Client: The target is a YmaF-like protein from Bacillota: MSVECDSLSYPCFDYHEHVHGHGGRTSCIEGHAHLHPGVTGPPQPAEGSHIHDIRGMTTFDDGHTHAYFAVTGPAVPLPGGYHTHYISFETNMVDGHRHRVMGFVDPSTR

The starting binder is a nanobody, numbered sequentially along its chain: QVQLVESGGGLVQPGGSLRLSCAASGFTSKYDIMLWVRQPPGKGLEWVSGILSDGKTKTYADSVEGRFTIIRDNDKKMVYLQMTSLKTEDTAVYYCAKDDAEERDGLIIPVNDVSEGQGTQVTVSS

The predicted pose of the binder on its target:
């Protein structure tokens, strides 16, 4: 959500909040994997760039789910004014194992 | 099944150069994203560079831009990381990784079904 700045006759601070969708497949551990569909939290400043929190629950597979909470890497510019963020984290431990997640969030122009 | 084998790591002095190689096999996807990531001692993985299937769209972490070059040879199924002006903070295990991708309206969308190799050690020290 943003406030309209064009109704003012001088520059205003940009309040662009944005998030990234994410998804993909966890590592395969003990014969199964999960998906991690979700949406990141809002941007947080990080050394000349920004990051996002990523948290949620995996899909229910092999009789269970896993929780996760991590932060993304800083913004990675892409062609066409898009950017993305690298993700790399482990889920919590359930039934004696964790899964690893690697990849990128969905690209955004914001 | 995708398999990735890194090589070319070693011990090098600050300011030196090194070229990492990644041999990839078992590809089934028409589009992918090839990556280099690294794990410095006692730290988590950090992304270093990526290159799309076209072999031309390249991205770099700010910390390595201007010093590292990612190169992709689709015919030989090889990915390289040419490293120059190496610093002690570049010391890490370097992993080659592959993410499948889909093309949608000219945009390459990662699938996030990532395979990674076993890594090659780079040590930059006097």
């Amino acid at each position: 959500m943003s406030v309209e700045c064009d109704s003012l006759s001088y520059p205003c601070f940009d309040y662009h909040e944005h998030v990234h969708g994410h998804g993909g497949r966890t590592s395969c551990i003990e014969g199964h994997a999960h998906l991690h569909p979700g949406v990141t939290g809002p941007p947080q400043p990080a050394e000349g760039s920004h990051i996002h929190d990523i948290r949620g629950m995996t899909t229910f597979d092999d009789g269970h789910t896993h929780a996760y909470f991590a932060v993304t890497g800083p913004a990675v510019p892409l062609p066409g004014g898009y950017h993305t963020h690298y993700i790399s984290f482990e889920t919590n431990m359930v039934d004696g194992h964790r899964h690893r997640v690697m990849g990128f969030v969905d690209p955004s122009t914001r | 099944q995708v398999q990735l084998v890194e090589s070319g790591g070693g011990l090098v002095q600050p300011g030196g150069s090194l070229r990492l190689s990644c041999a990839a096999s078992g590809f089934t996807s028409k589009y992918d994203i090839m990556l280099w990531v690294r794990q410095p001692p006692g730290k988590g993985l950090e992304w270093v560079s990526g290159i799309l299937s076209d072999g031309k769209t390249k991205t770099y972490a700010d910390s390595v831009e201007g010093r590292f070059t990612i190169i992709r040879d689709n015919d030989k199924k090889m990915v390289y990381l040419q490293m120059t002006s190496l610093k002690t903070e570049d010391t890490a295990v370097y992993y080659c990784a592959k993410d499948d991708a889909e093309e949608r309206d000219g945009l390459i969308i990662p699938v996030n079904d990532v395979s990674e190799g076993q890594g090659t050690q780079v040590t930059v020290s006097s």

Consultant: Every structure and outcome here is a computed prediction, not an experimental measurement.

Client: What happens with Leu35Asn, Asn112Pro and Asp113Phe in the binder?

Consultant: Leu35 rests against the target's Phe104, and Asp113 forms a salt bridge with its Arg25. Asn112 hydrogen bonds to the target backbone at Gly23, Arg25 and Phe104, and lies against Gly103. The result is a large predicted loss, with no reliable placement of the binder. Proline lacks both asparagine's side-chain amide and a backbone NH, which may matter, but the mutations cannot be judged separately.

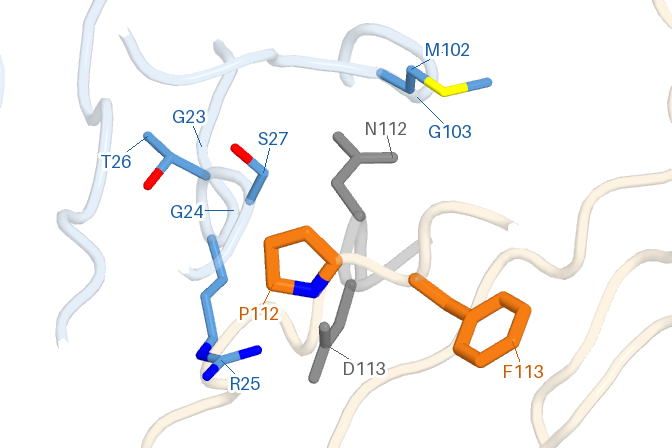
Asn112Pro and Asp113Phe overlaid on the earlier pose near target Gly23 and Arg25, with old side chains gray, new ones orange and target residues blue. In every panel, a dashed line is a polar contact in that particular model; the discussion ignores those that don't recur across predictions.

Client: From the starting design again, what about Leu107Gly, Pro110Lys and Asn112Arg?

Consultant: Leu107 contacts target Tyr82, Pro110 contacts target Phe104, and Asn112 makes those hydrogen bonds. The modelled interface deteriorates sharply, and no dependable pose emerges. Glycine removes a hydrophobic side chain, while long, charged ones plausibly fit poorly at the other positions.

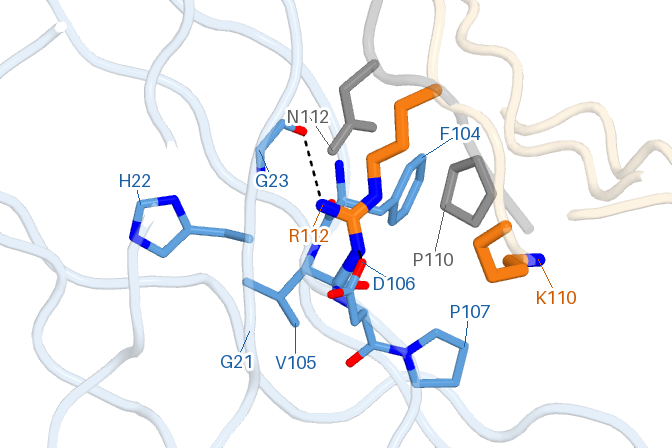
Asn112Arg and Pro110Lys with target Gly23, Phe104 and Pro107.

Client: And Glu103Asp, Arg104Val and Val114Trp?

Consultant: The binder's Glu103 and Arg104 have no consistent target contact, while Val114 sits against target Met102. This brings a large predicted loss and leaves the pose uncertain. Tryptophan may be too bulky there, though the other mutations could also reshape the binder's loop.

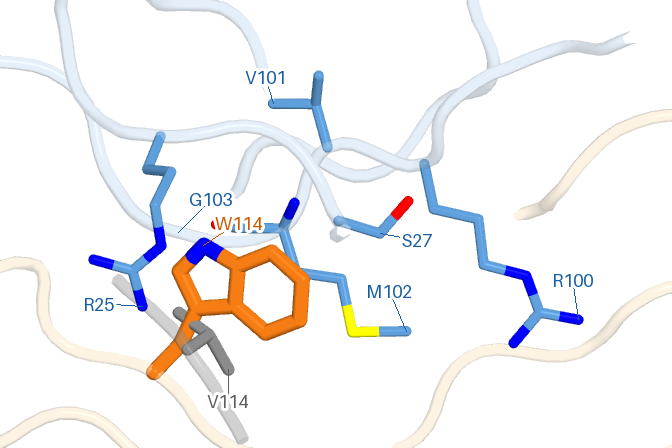
Val114Trp with target Arg25, Arg100 and Met102.

Client: What does Asp113Tyr do alone?

Consultant: Asp113 lies against target Arg25 and pairs with its positive charge. With tyrosine, the modelled interface deteriorates greatly, and new contacts cannot be assigned. A small, acidic side chain probably suits this arginine better than a large, neutral ring.

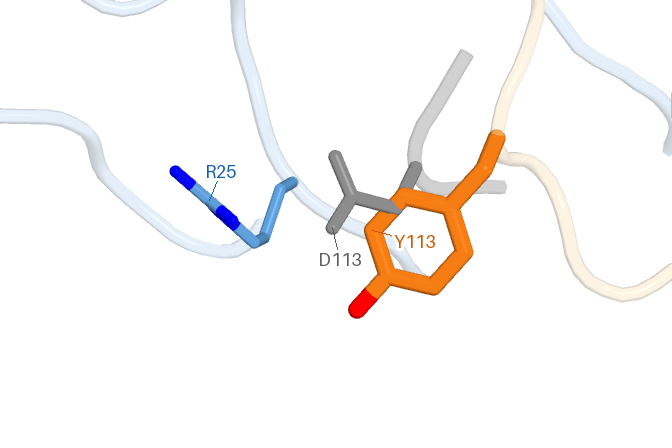
Asp113Tyr beside target Arg25.

Client: How does Leu35Met fare?

Consultant: Leu35 touches the ring of target Phe104. The prediction is essentially unchanged, so the start remains the best design so far. Methionine keeps that contact, and binder Leu45 picks up one with target Met102. Another hydrophobic side chain of similar size seems to serve equally well.

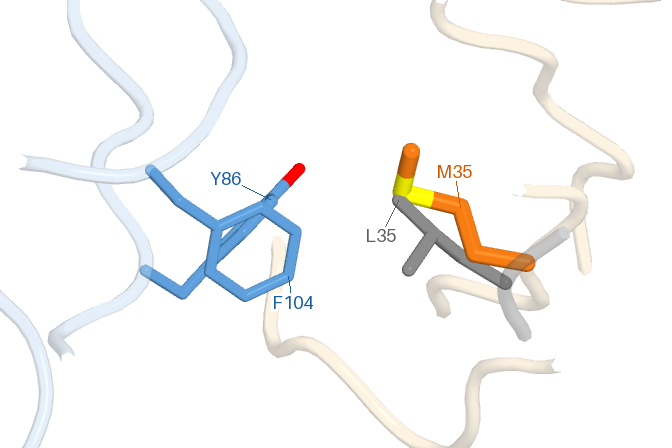
Leu35Met with target Tyr86 and Phe104.

Client: What about Asp99Leu, Pro110Met and Asn112Tyr together?

Consultant: Asp99 only grazes target Gly103 and Phe104, Pro110 leans on that same phenylalanine, and Asn112 bonds to the target backbone. A large predicted loss follows, without a trustworthy pose. Tyrosine is unlikely to reproduce asparagine's compact hydrogen bonding, although any of the mutations could contribute.

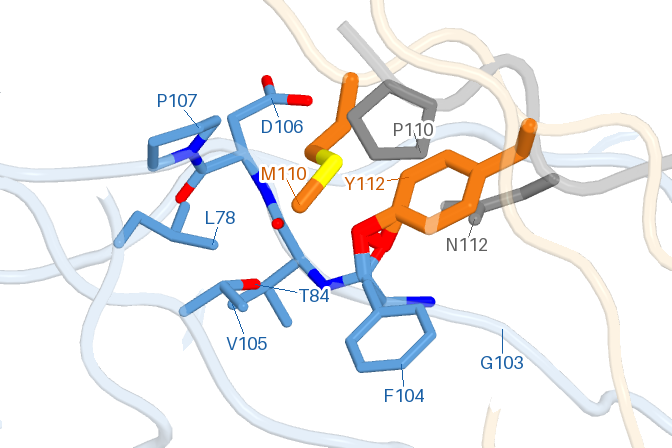
Asn112Tyr and Pro110Met with target Leu78, Thr84 and Phe104.

Client: And Met34Phe, Asn112Asp and Val114Trp?

Consultant: Met34 makes no lasting target contact, Asn112 holds the target backbone, and Val114 meets target Met102. The modelled interface deteriorates severely, leaving the binder's position unresolved. Aspartate has asparagine's shape but cannot donate side-chain hydrogen bonds. That is one possible cause, and the tryptophan's bulk is another.

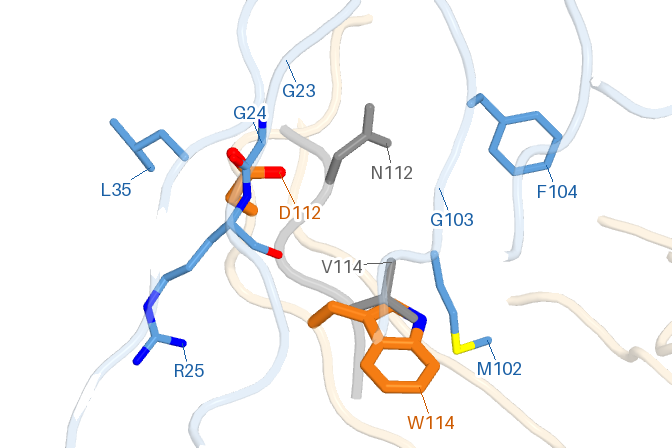
Asn112Asp and Val114Trp overlaid on the earlier pose near target Gly23, Met102 and Phe104.

Client: What comes of Leu107Val, Ile108Val and Pro110Phe?

Consultant: Leu107 touches target Tyr82, Ile108 has no regular partner, and Pro110 touches target Phe104. This gives a predicted gain and becomes the best design so far. Phe110 reaches target Leu78 and Thr84 as well as Phe104, Val107 keeps the Tyr82 contact, and Val108 brushes target Pro79 and Pro107. Binder Leu45 and Leu52 now meet target Met102 and Pro79 respectively, while Asp113 loses its salt bridge. The new ring plausibly covers a largely hydrophobic patch more fully, but the gain belongs to the mutations as a group.

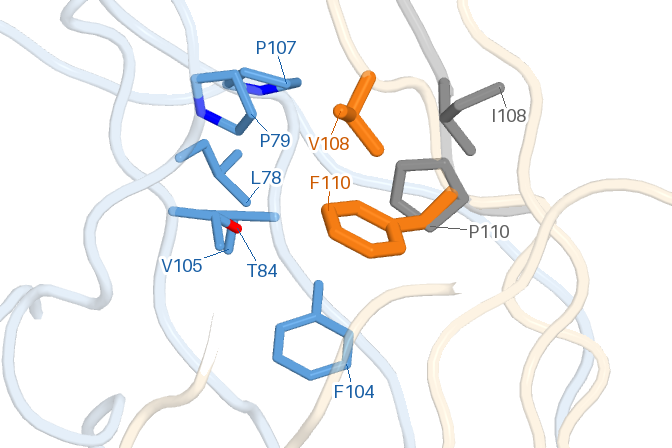
Pro110Phe and Ile108Val with target Leu78, Pro79, Thr84 and Phe104.

Client: With those carried forward, what does Val111Ile do?

Consultant: Val111 makes only a glancing contact with target Gly24. The modelled interface improves, making this the best design so far. Isoleucine touches Gly24 just as lightly, and binder Asp62 now sits near target Glu47, a pairing of like charges. These contacts do not explain the gain.

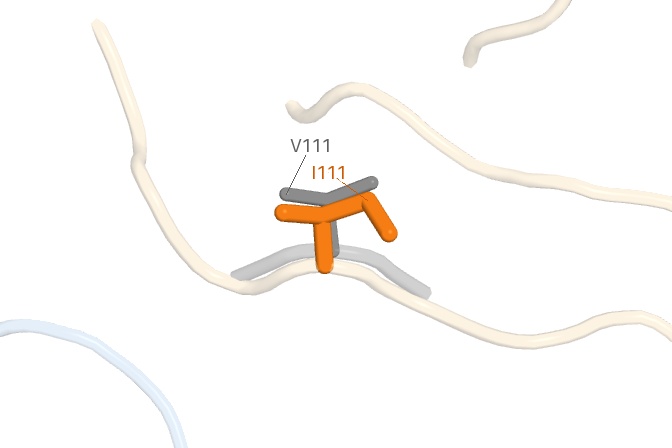
Val111Ile, with no target residue close enough to be drawn.

Client: Keeping Ile111 too, what about Leu52Asp?

Consultant: Leu52 rests on target Pro79. The predicted loss is large, and the binder has no well-defined placement. Proline's nonpolar ring offers a carboxylate nothing to pair with, so a charge is probably costly here.

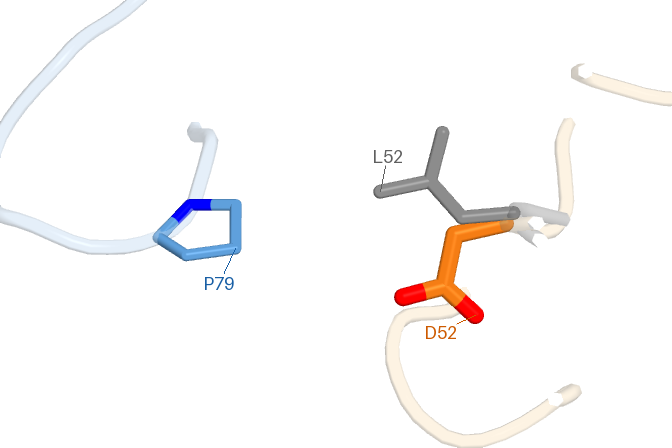
Leu52Asp overlaid on the earlier pose beside target Pro79.

Client: How do Ile33Thr, Asn112His and Asp113Thr fare?

Consultant: In the best design so far, Ile33 contacts target Phe104, Asn112 keeps its hydrogen bonds, and Asp113 again has its salt bridge to target Arg25. The modelled interface deteriorates steeply, with no pose firm enough to read. Reduced hydrophobic contact, altered hydrogen bond geometry and the missing charge could each play a part.

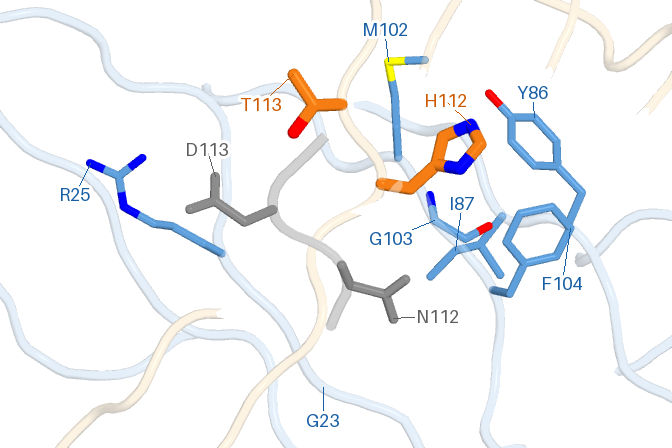
Asn112His and Asp113Thr overlaid on the earlier pose near target Gly23, Arg25 and Phe104.

Client: And Val114Asn by itself?

Consultant: Val114 lies against target Met102. Changing it produces a large predicted loss. Asparagine still touches Met102 and even hydrogen bonds to its backbone, and binder Leu35 gains contact with target Tyr86. However, binder Thr57 and Asp113 no longer pack against target Pro79 and Arg25 respectively. A small hydrophobic side chain likely suits the methionine better, and the added hydrogen bond does not appear to compensate.

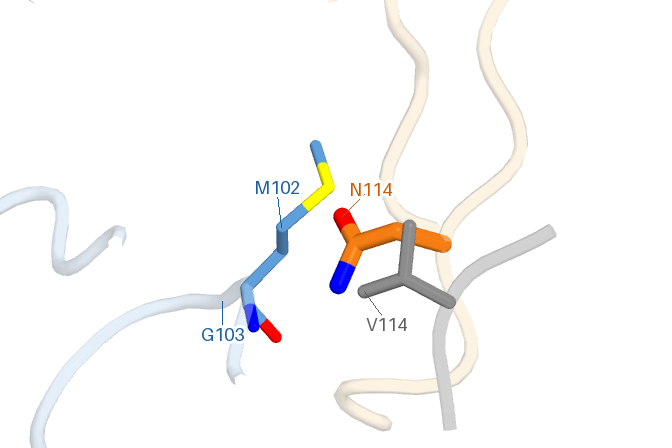
Val114Asn with target Met102 and Gly103.

Client: What happens with Val108Trp, Phe110Asp and Asn112Trp?

Consultant: Val108 skims target Pro107, Phe110 covers target Leu78, Thr84, Phe104 and Pro107, and Asn112 bonds to the target backbone. Here the modelled interface deteriorates greatly, and no credible arrangement is predicted. The design puts a charge at a hydrophobic patch and adds bulky rings nearby, either of which might disrupt the fit.

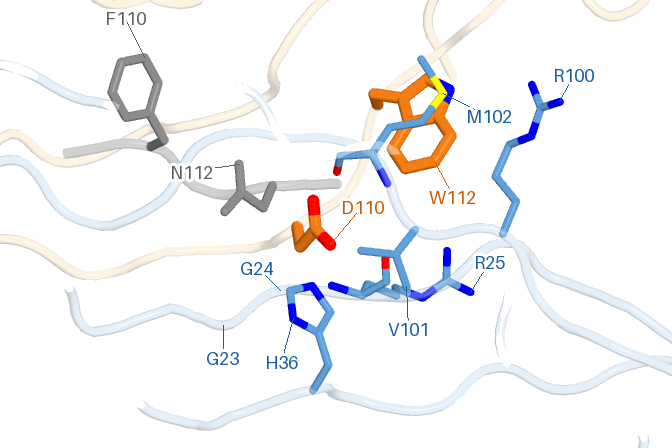
Phe110Asp and Asn112Trp overlaid on the earlier pose near target Gly23, Arg25 and Met102.

Client: What about Ile33Ala, Phe110Trp and Asp113Arg?

Consultant: Ile33 and Phe110 both touch target Phe104, with Phe110 extending over the neighbouring patch, and Asp113 pairs with target Arg25. The outcome is a large predicted loss, with the pose undetermined. The new arginine could repel Arg25, and alanine offers less hydrophobic surface, so this does not show whether tryptophan alone would fit at 110.

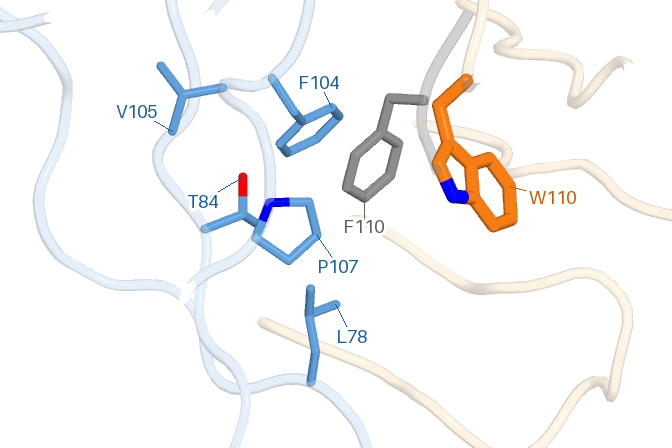
Phe110Trp overlaid on the earlier pose near target Leu78, Thr84 and Phe104.

Client: And Thr57Pro, Phe110Pro and Val114Trp?

Consultant: Thr57 meets target Pro79, Phe110 covers the patch around target Phe104, and Val114 meets target Met102. The modelled interface deteriorates sharply, and the new contacts are unknown. Returning to proline at 110 probably gives up coverage, but the starting design accommodates it, so the other mutations may well contribute.

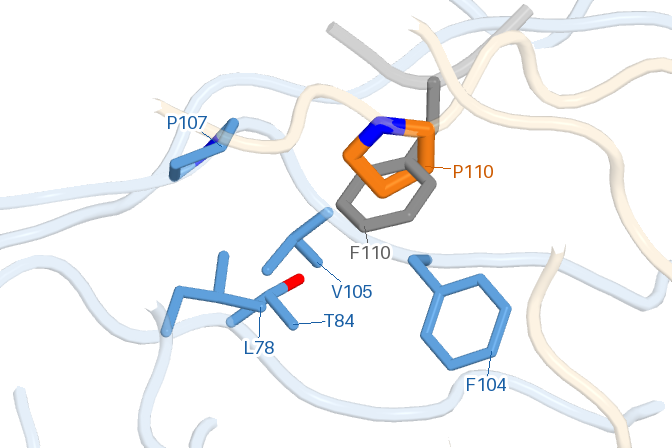
Phe110Pro with target Leu78, Thr84, Phe104 and Pro107.

Client: What does Gly106Arg do?

Consultant: Gly106 has only a faint contact with target Pro79. There is a large predicted loss, and the binder finds no settled position. So slight a contact does not explain it. The loop may need glycine's flexibility, or there may be no room for arginine.

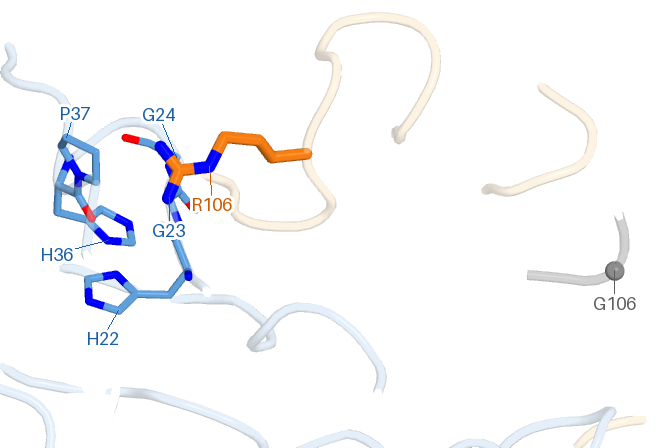
Gly106Arg overlaid on the earlier pose near target His22, Gly23 and His36.

Client: How about Ile33Thr, Thr59Lys and Asp99Glu?

Consultant: Ile33 contacts target Phe104, Thr59 rests on target Val76, and Asp99 just reaches target Gly103 and Phe104. The modelled interface deteriorates severely, without a reliable pose. More polar or charged side chains beside Phe104 and Val76 may be unfavorable, though no single mutation can be blamed.

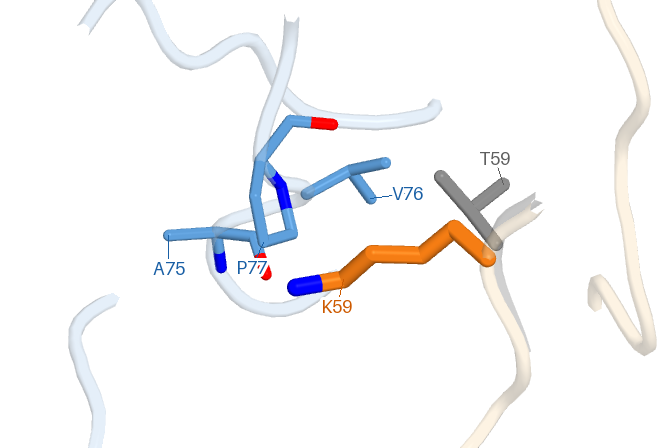
Thr59Lys with target Ala75, Val76 and Pro77.

Client: Which design comes out best overall?

Consultant: The one carrying Leu107Val, Ile108Val, Pro110Phe and Val111Ile. It shows a large predicted gain over the start, with moderate confidence in its modelled interface.

Its sequence is: QVQLVESGGGLVQPGGSLRLSCAASGFTSKYDIMLWVRQPPGKGLEWVSGILSDGKTKTYADSVEGRFTIIRDNDKKMVYLQMTSLKTEDTAVYYCAKDDAEERDGVVIFINDVSEGQGTQVTVSS

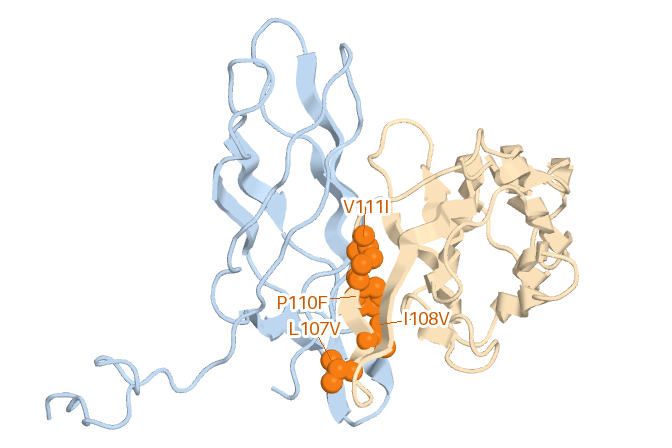
The whole final complex, with the target pale blue, the binder pale orange and side chains that differ from the start as orange spheres.

Client: What does this target want from a binder?

Consultant: The predictions favor hydrophobic cover over the target's strands. Binder Ile33, Leu35 and Phe110 gather around target Phe104, with methionine also tolerated at 35. Phe110 extends to target Leu78, Thr84 and Pro107, although its benefit is seen only together with Val107 and Val108. Binder Val37 and Trp47 meet target Tyr86, and Val107 meets target Tyr82. Single mutations support a nonpolar leucine at 52 against target Pro79 and a compact valine at 114 against target Met102.

Beside that surface, they favor specific polar contacts: binder Asn112 bonding to the target backbone, and a small, acidic Asp113 beside target Arg25. Every design replacing Asn112 shows a large predicted loss, though always with other mutations present. Binder Glu116 also pairs with target Arg100, but is never varied. Isoleucine at 111 and glycine at 106 are preferred for reasons the contacts leave open.

The predictions argue against a charge at 52, a polar amide at 114, a bulky ring at 113 and arginine at 106. Less directly, they caution against replacing Asn112, putting a charge at 110 or crowding 114 with tryptophan.